User: A tryptophan sits among the aromatic and aliphatic side chains of a pocket on my target, a peptidylprolyl isomerase from Dimargaris cristalligena. How does this 78-residue minibinder meet it?

Target: MGVDIKTIAEGYGPNPKQGQTVTIHYTSILPNGSKFDSSHDRNCPSSFVVGRGKVIRGWEEAVLKMKKGGKAWLTVTPDYGFGSRGSLPIIPPNSKLIFDFELIDIK

Starting binder: GLDEEKASKLLLKILKNAKKMGVKEFEEAIKEVYGDDAEKYIKYFKEFIKENPEYRDYLKSMPFMFANLFFDYLEEKQ

Predicted structure:
């Protein structure tokens, strides 16, 4: 239950802390392999403040375990993602989600 | 709670225009989806942004995440 992190590239330095701003690139993937959202397609990295609860819980928990320059595959259970509602028509209810995650910067 | 059909239509319009999504574009999408009710939902959207100023950046950089946070907000208000 929660988030499983498969490290692809470790990165360097300290992990992010609560209250810091992280900058990421990501690709969101359904269990069937379909991509549905990617910051790469917009050429625009995404940033959020760690610990504010303003992104899905799977992202909040994963970045705390990553380092700057790191890459990981995240497997996020529905309760750490979009839950029983999902996000129709893209994400069915109770969907596991996969994210190709890259932590670019910590401030 | 949430009108799932309207929320789904709004999500698709936002994703279709994700490269150029900002406050004005989101309001226009609300107008297109909600029709006669648009003024109500634009008011909710403006309140949501006012309460969470960082979401202006989310709208541009993570529009899918933003849309779903807004749907959670709408569920709370209704």
């Amino acid at each position: 239950m929660g988030v499983d992190i498969k490290t692809i590239a470790e990165g360097y330095g300290p992990n992010p802390k609560q209250g810091q701003t992280v900058t990421i690139h990501y690709t969101s993937i359904l269990p069937n392999g379909s991509k549905f959202d990617s910051s790469h397609d917009r050429n625009c990295p995404s940033s959020f403040v760690v610990g504010r609860g303003k992104v899905i819980r799977g992202w909040e928990e994963a970045v705390l375990k990553m380092k700057k320059g790191g890459k990981a595959w995240l497997t996020v259970t529905p309760d750490y993602g979009f839950g029983s509602r999902g996000s129709l028509p893209i994400i069915p209810p109770n969907s596991k989600l996969i994210f190709d995650f890259e932590l670019i910067d910590i401030k | 709670g949430l009108d799932e059909e309207k929320a789904s239509k709004l999500l698709l319009k936002i994703l279709k225009n994700a490269k150029k999504m900002g406050v004005k574009e989101f309001e226009e999408a609300i107008k297109e989806v909600y029709g006669d009710d648009a003024e109500k939902y634009i008011k909710y959207f403006k309140e949501f942004i006012k309460e969470n100023p960082e979401y202006r950046d989310y709208l541009k950089s993570m529009p899918f995440m933003f849309a779903n946070l807004f749907f959670d907000y709408l569920e709370e208000k209704q």

Reply: That tryptophan is target W59, and binder M62 and M65 lie against it. Nearby, binder F64 sits among target F36, F82, I90 and I91, while binder D72 and E75 form salt bridges with target R85. All structures and shifts in binding here come from computation, not measurement.

User: Binder L11, in helix 1, rests on target S87. What does L11->A do?

Reply: The variant ranks worse than the start. Alanine only grazes target S87, L88 and I90, and is probably too short to support that loop.

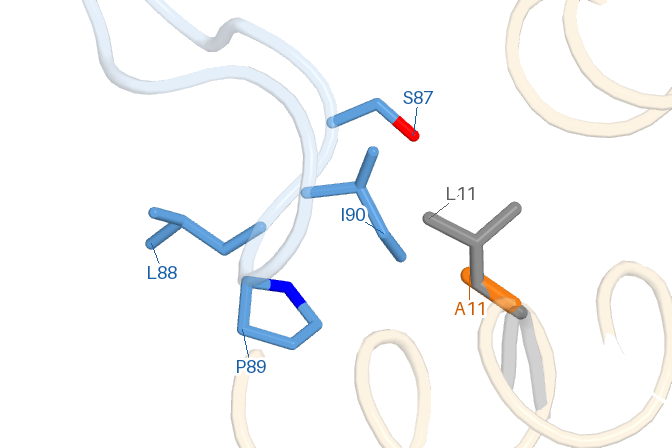
L11->A beside target S87, L88, P89 and I90, with the old side chain gray, the new one orange and target residues blue. The close-ups each come from a single predicted structure, whose polar contacts are dashed; some don't hold up in repeat predictions, and the text doesn't count them.

User: In helix 5, F64 also meets target D37 and S87, and F71 brushes target R85. What about F64->Q with F71->Y?

Reply: Predicted affinity is far lower, and no reliable pose emerges. Putting a polar amide in a largely hydrophobic pocket is the likely cause, though the two substitutions aren't separated.

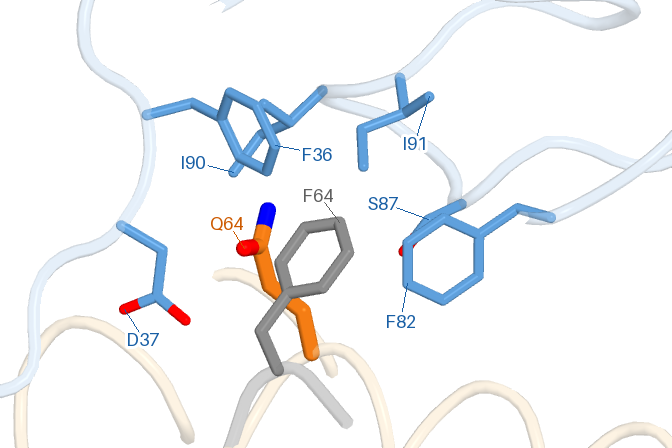
F64->Q with target F36, D37, F82, S87, I90 and I91.

User: And K60->E, where the helix 4 lysine lies against target C44?

Reply: This is expected to be a weaker binder. Glutamate leaves target C44 and scarcely reaches R42, so the reversed charge seems to gain nothing to replace that packing.

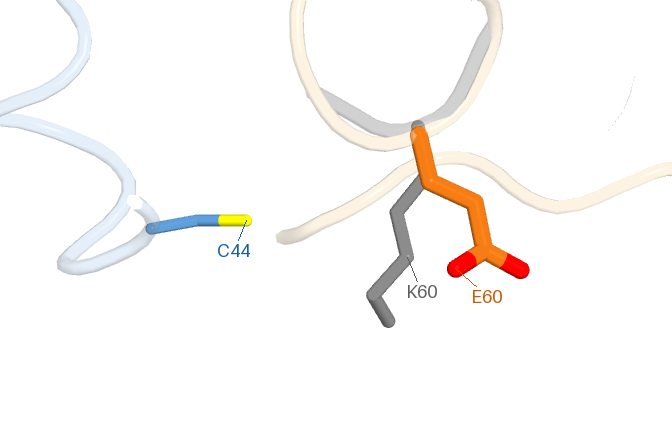
K60->E with target C44.

User: In helix 4, Y55 touches target K54, and Y58 touches target F48, K54 and V55. Suppose Y55->D, Y58->Q and the pocket substitution F64->L come together?

Reply: They rank worse. Aspartate forms a salt bridge with target K54, but glutamine makes only glancing contacts, and leucine keeps just target F36 and F82. Lost aromatic packing probably outweighs the new charge pair.

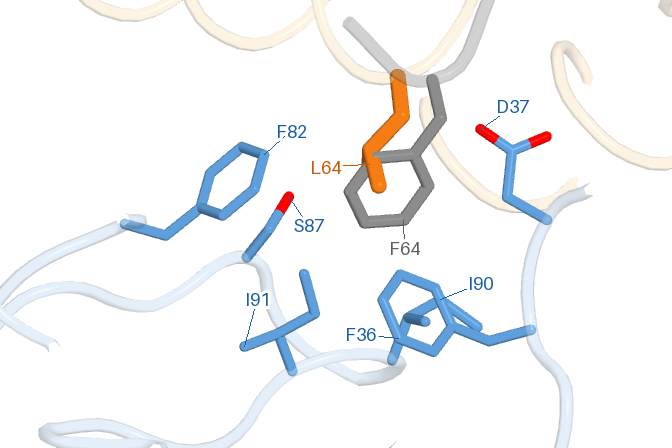
F64->L amid target F36, D37, F82, S87, I90 and I91.

User: M62, in the loop before helix 5, contacts target S46, V55 and W59. How does M62->P fare?

Reply: It is predicted to bind far more weakly. Proline meets target Y26, S46 and W59 but loses V55, and binder S61 loses its backbone hydrogen bond to target R42. The rigid ring may distort the loop.

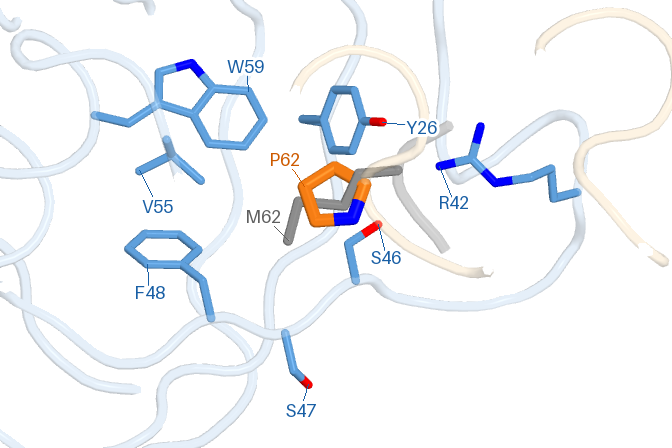
M62->P near target Y26, R42, S46, V55 and W59.

User: What of E54->P, Y58->R and F71->I? Binder E54, in helix 4, skims target K54, Y58 covers the patch around target F48, and F71 skims target R85.

Reply: Predicted affinity is lower. Arginine keeps only target K54, proline has no lasting contact, and isoleucine still skims target R85. Uncovering target F48 and V55 may be the cost, or proline may disturb the helix.

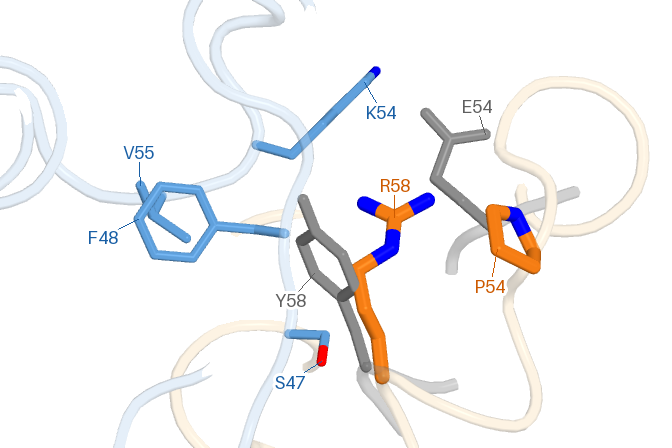
Y58->R and E54->P with target S47, F48, K54 and V55.

User: M62 lies on target W59, and P63 begins helix 5 against target R42. What happens with M62->L and P63->W?

Reply: The pair ranks far worse, with no dependable pose to inspect. Tryptophan may be too bulky for this turn, but the branched leucine could also be responsible.

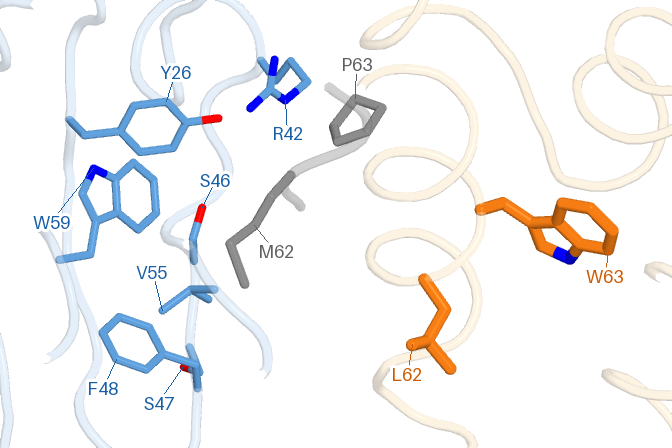
M62->L and P63->W laid onto the earlier design's pose, near target Y26, R42, S46, V55 and W59.

User: L12, in helix 1, leans on target P89. And L12->Y?

Reply: A weaker binder is expected. Tyrosine holds no steady contact here, suggesting that the larger, more polar ring settles on target P89 less readily than leucine.

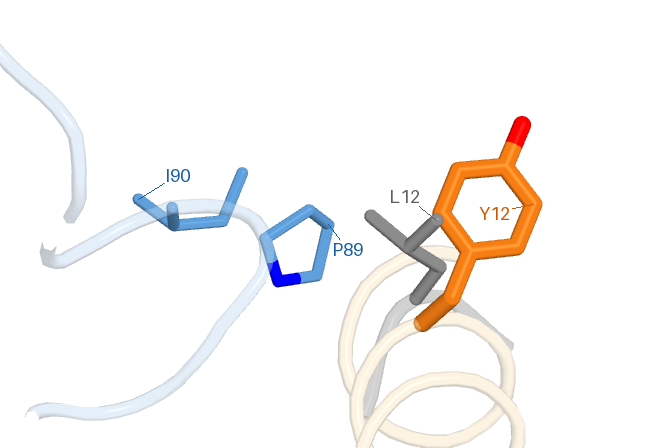
L12->Y with target P89 and I90.

User: In the same helix, E4 brushes target R85, L11 rests on target S87, and A18 brushes target R42. What about E4->L, L11->F and A18->V?

Reply: Predicted affinity is about unchanged, so the start remains the running best. Valine packs against target R42, while binder P63 loses that contact. Phenylalanine only grazes the target's S87 loop, and leucine has no stable partner. Gains and losses may cancel.

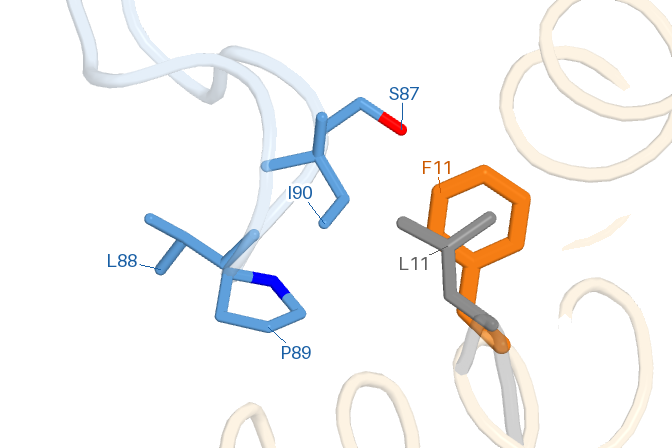
L11->F with target S87, L88, P89 and I90.

User: M65, in helix 5, sits on target V55, I56 and W59. How about M65->H?

Reply: It ranks worse. Histidine keeps target V55 and W59 but trades packing on I56 for a hydrogen bond to its backbone. Flexible, nonpolar methionine probably fits this greasy surface better.

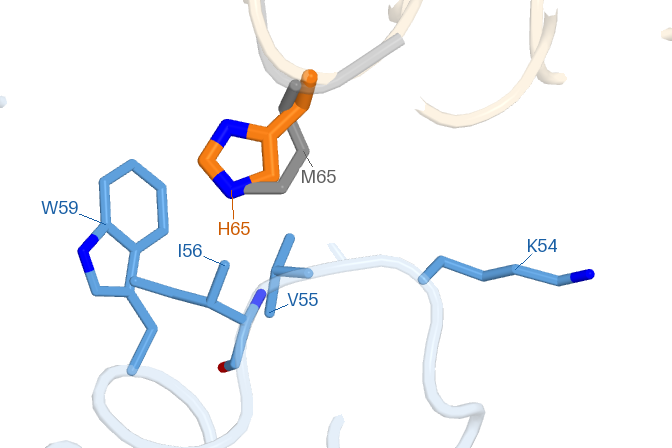
M65->H with target K54, V55, I56 and W59.

User: Take L12->F, P63->A and F71->N, whose original residues touch target P89, R42 and, faintly, R85.

Reply: That variant is expected to be a far weaker binder. It cannot be placed with confidence, so contacts don't reveal which substitution matters.

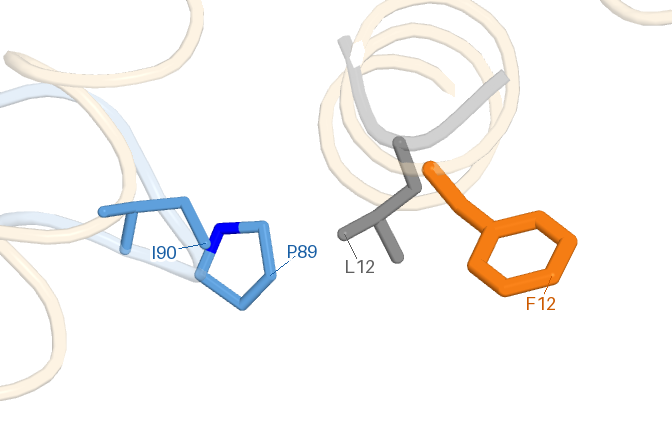
L12->F laid onto the earlier design's pose, with target P89 and I90.

User: N68, in helix 5, touches target F82 and hydrogen-bonds to target S87. What if N68->L accompanies L12->Y, beside target P89?

Reply: Binding is predicted to be weaker. Leucine meets target G81 and F82, and tyrosine now reaches target P89 and I90, with a backbone hydrogen bond to S87. However, binder F64 loses target S87 and I90, so the new contacts may come at the pocket's expense.

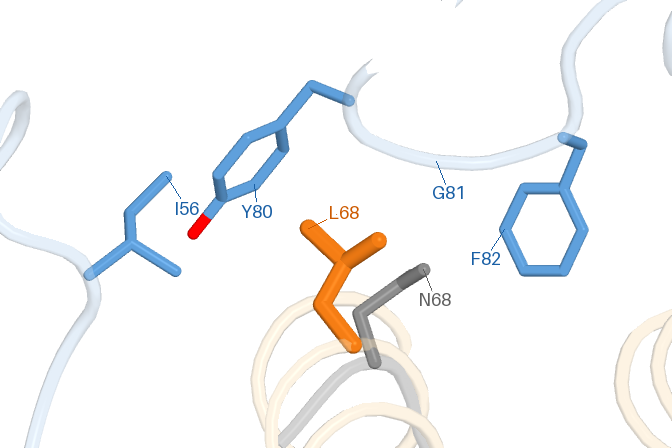
N68->L, with the old binder laid onto the new pose, near target I56, Y80, G81 and F82.

User: Binder I42, in helix 3, has no steady contact with the target. What does I42->E do?

Reply: It ranks better and becomes the running best. Glutamate makes no steady contact either, so the interface doesn't explain the gain.

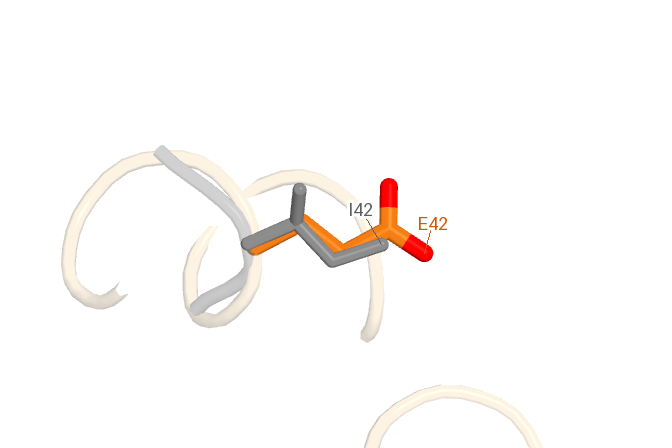
I42->E, with no target residue close enough to draw.

User: On that background, what about K60->I, at the lysine lying against target C44?

Reply: Predicted affinity falls, so lysine stays. Like glutamate, isoleucine loses target C44 and merely brushes R42. Lysine's long, flexible chain may be what suits this spot.

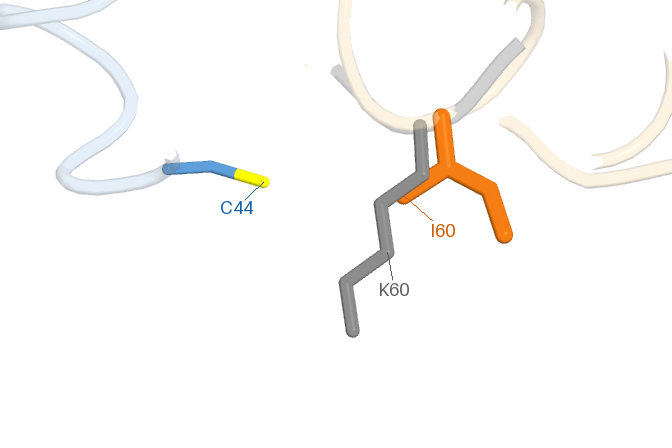
K60->I with target C44.

User: E4 skims target R85, while E25, in helix 2, has no regular target partner. And E4->I with E25->S?

Reply: This variant is predicted to bind more tightly, and both substitutions join I42->E in the running best. Isoleucine grazes target L88, and serine stays out of contact. Binder S8 gains packing on target L88, and binder K60 and S61 gain backbone hydrogen bonds to target R42 and Y26, respectively. Binder L2 and N68 lose contacts with target R85 and S87. A subtle reseating may help, but neither substitution can be credited alone.

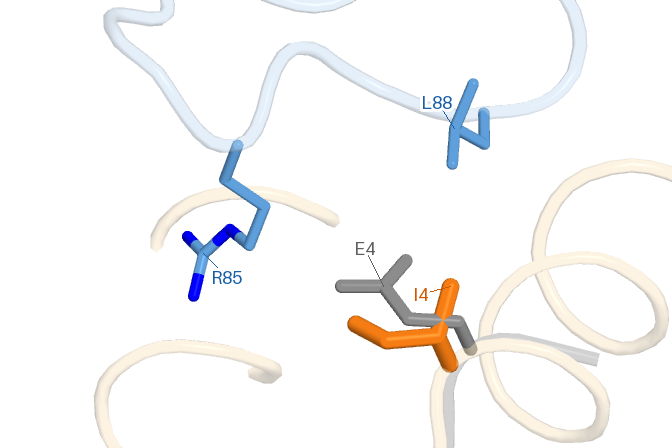
E4->I with target R85 and L88.

User: What happens with L11->T and F64->R, replacing the leucine on target S87 and the phenylalanine in the pocket?

Reply: It ranks far worse than the running best. Arginine hydrogen-bonds to target S87 but loses D37 and I90, threonine hardly reaches the target, and binder L15 also loses target I90. Burying a charge among hydrophobic residues is plausibly costly, though threonine may contribute.

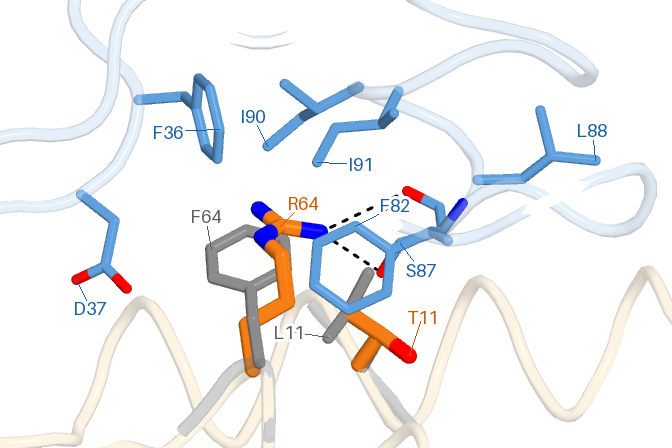
F64->R and L11->T with target F36, D37, F82, S87, L88, I90 and I91.

User: K19, in helix 1, rests on target R42, while binder M21 and, in helix 2, V23 have no steady target contact. What about K19->S, M21->K and V23->I?

Reply: A stronger binder is expected, and all three are carried forward. None of the new residues holds a target contact, although binder L11 gains packing on target I90. The effect may be indirect, and the contacts don't single out a cause.

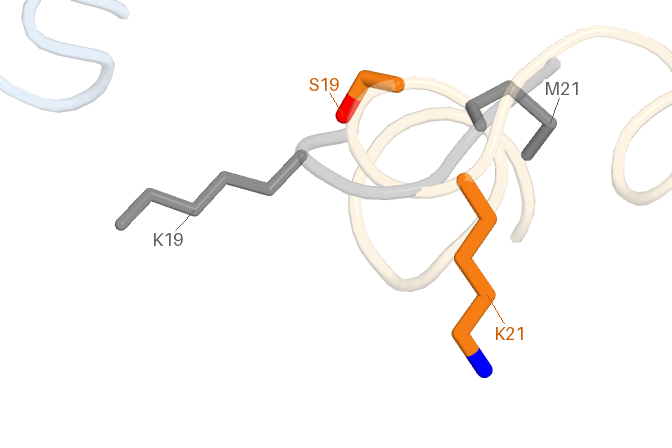
K19->S and M21->K, with the old binder laid onto the new pose and no target residue close enough to draw.

User: Which design is best overall?

Reply: The one carrying E4->I, K19->S, M21->K, V23->I, E25->S and I42->E. It ranks far better than the start, and its interface is predicted with confidence.

Final binder: GLDIEKASKLLLKILKNASKKGIKSFEEAIKEVYGDDAEKYEKYFKEFIKENPEYRDYLKSMPFMFANLFFDYLEEKQ

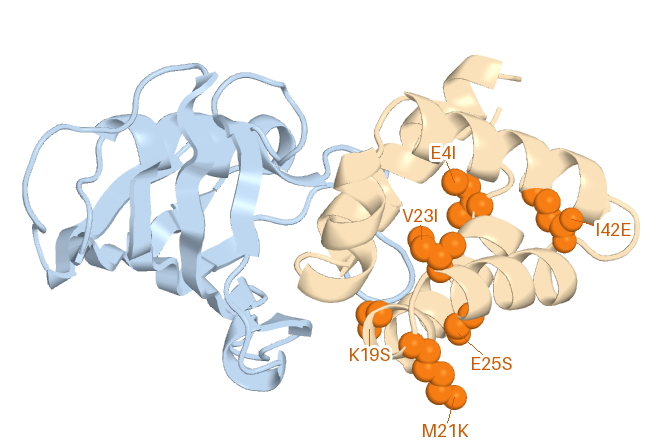
The whole final complex, with the target pale blue, the binder pale orange and side chains that differ from the start as orange spheres.

User: What does this target want from a binder?

Reply: The predictions favor a hydrophobic center: aromatic F64 among target F36, F82, I90 and I91, flexible M62 on target F48 and V55, and M65 on target V55, I56, W59 and F82. Beside them, they favor keeping binder K60, S61 and P63, a stretch that meets target R42 and makes backbone hydrogen bonds to target Y26, R42 and S46.

Around the rim, the favored design lays leucines 11, 12 and 15 along the target's S87 to I90 loop and tyrosines 55 and 58 on target K54. Polar N68 and acidic D72 and E75 face target R85.

Variants with polar, charged or smaller residues in the center, proline at binder position 62, or replacements for Y58 or P63 all rank worse, though many carried several substitutions. New hydrogen bonds or salt bridges did not rescue lost central packing. The predicted gains come from keeping that center intact and changing positions at the edge of the interface or away from it.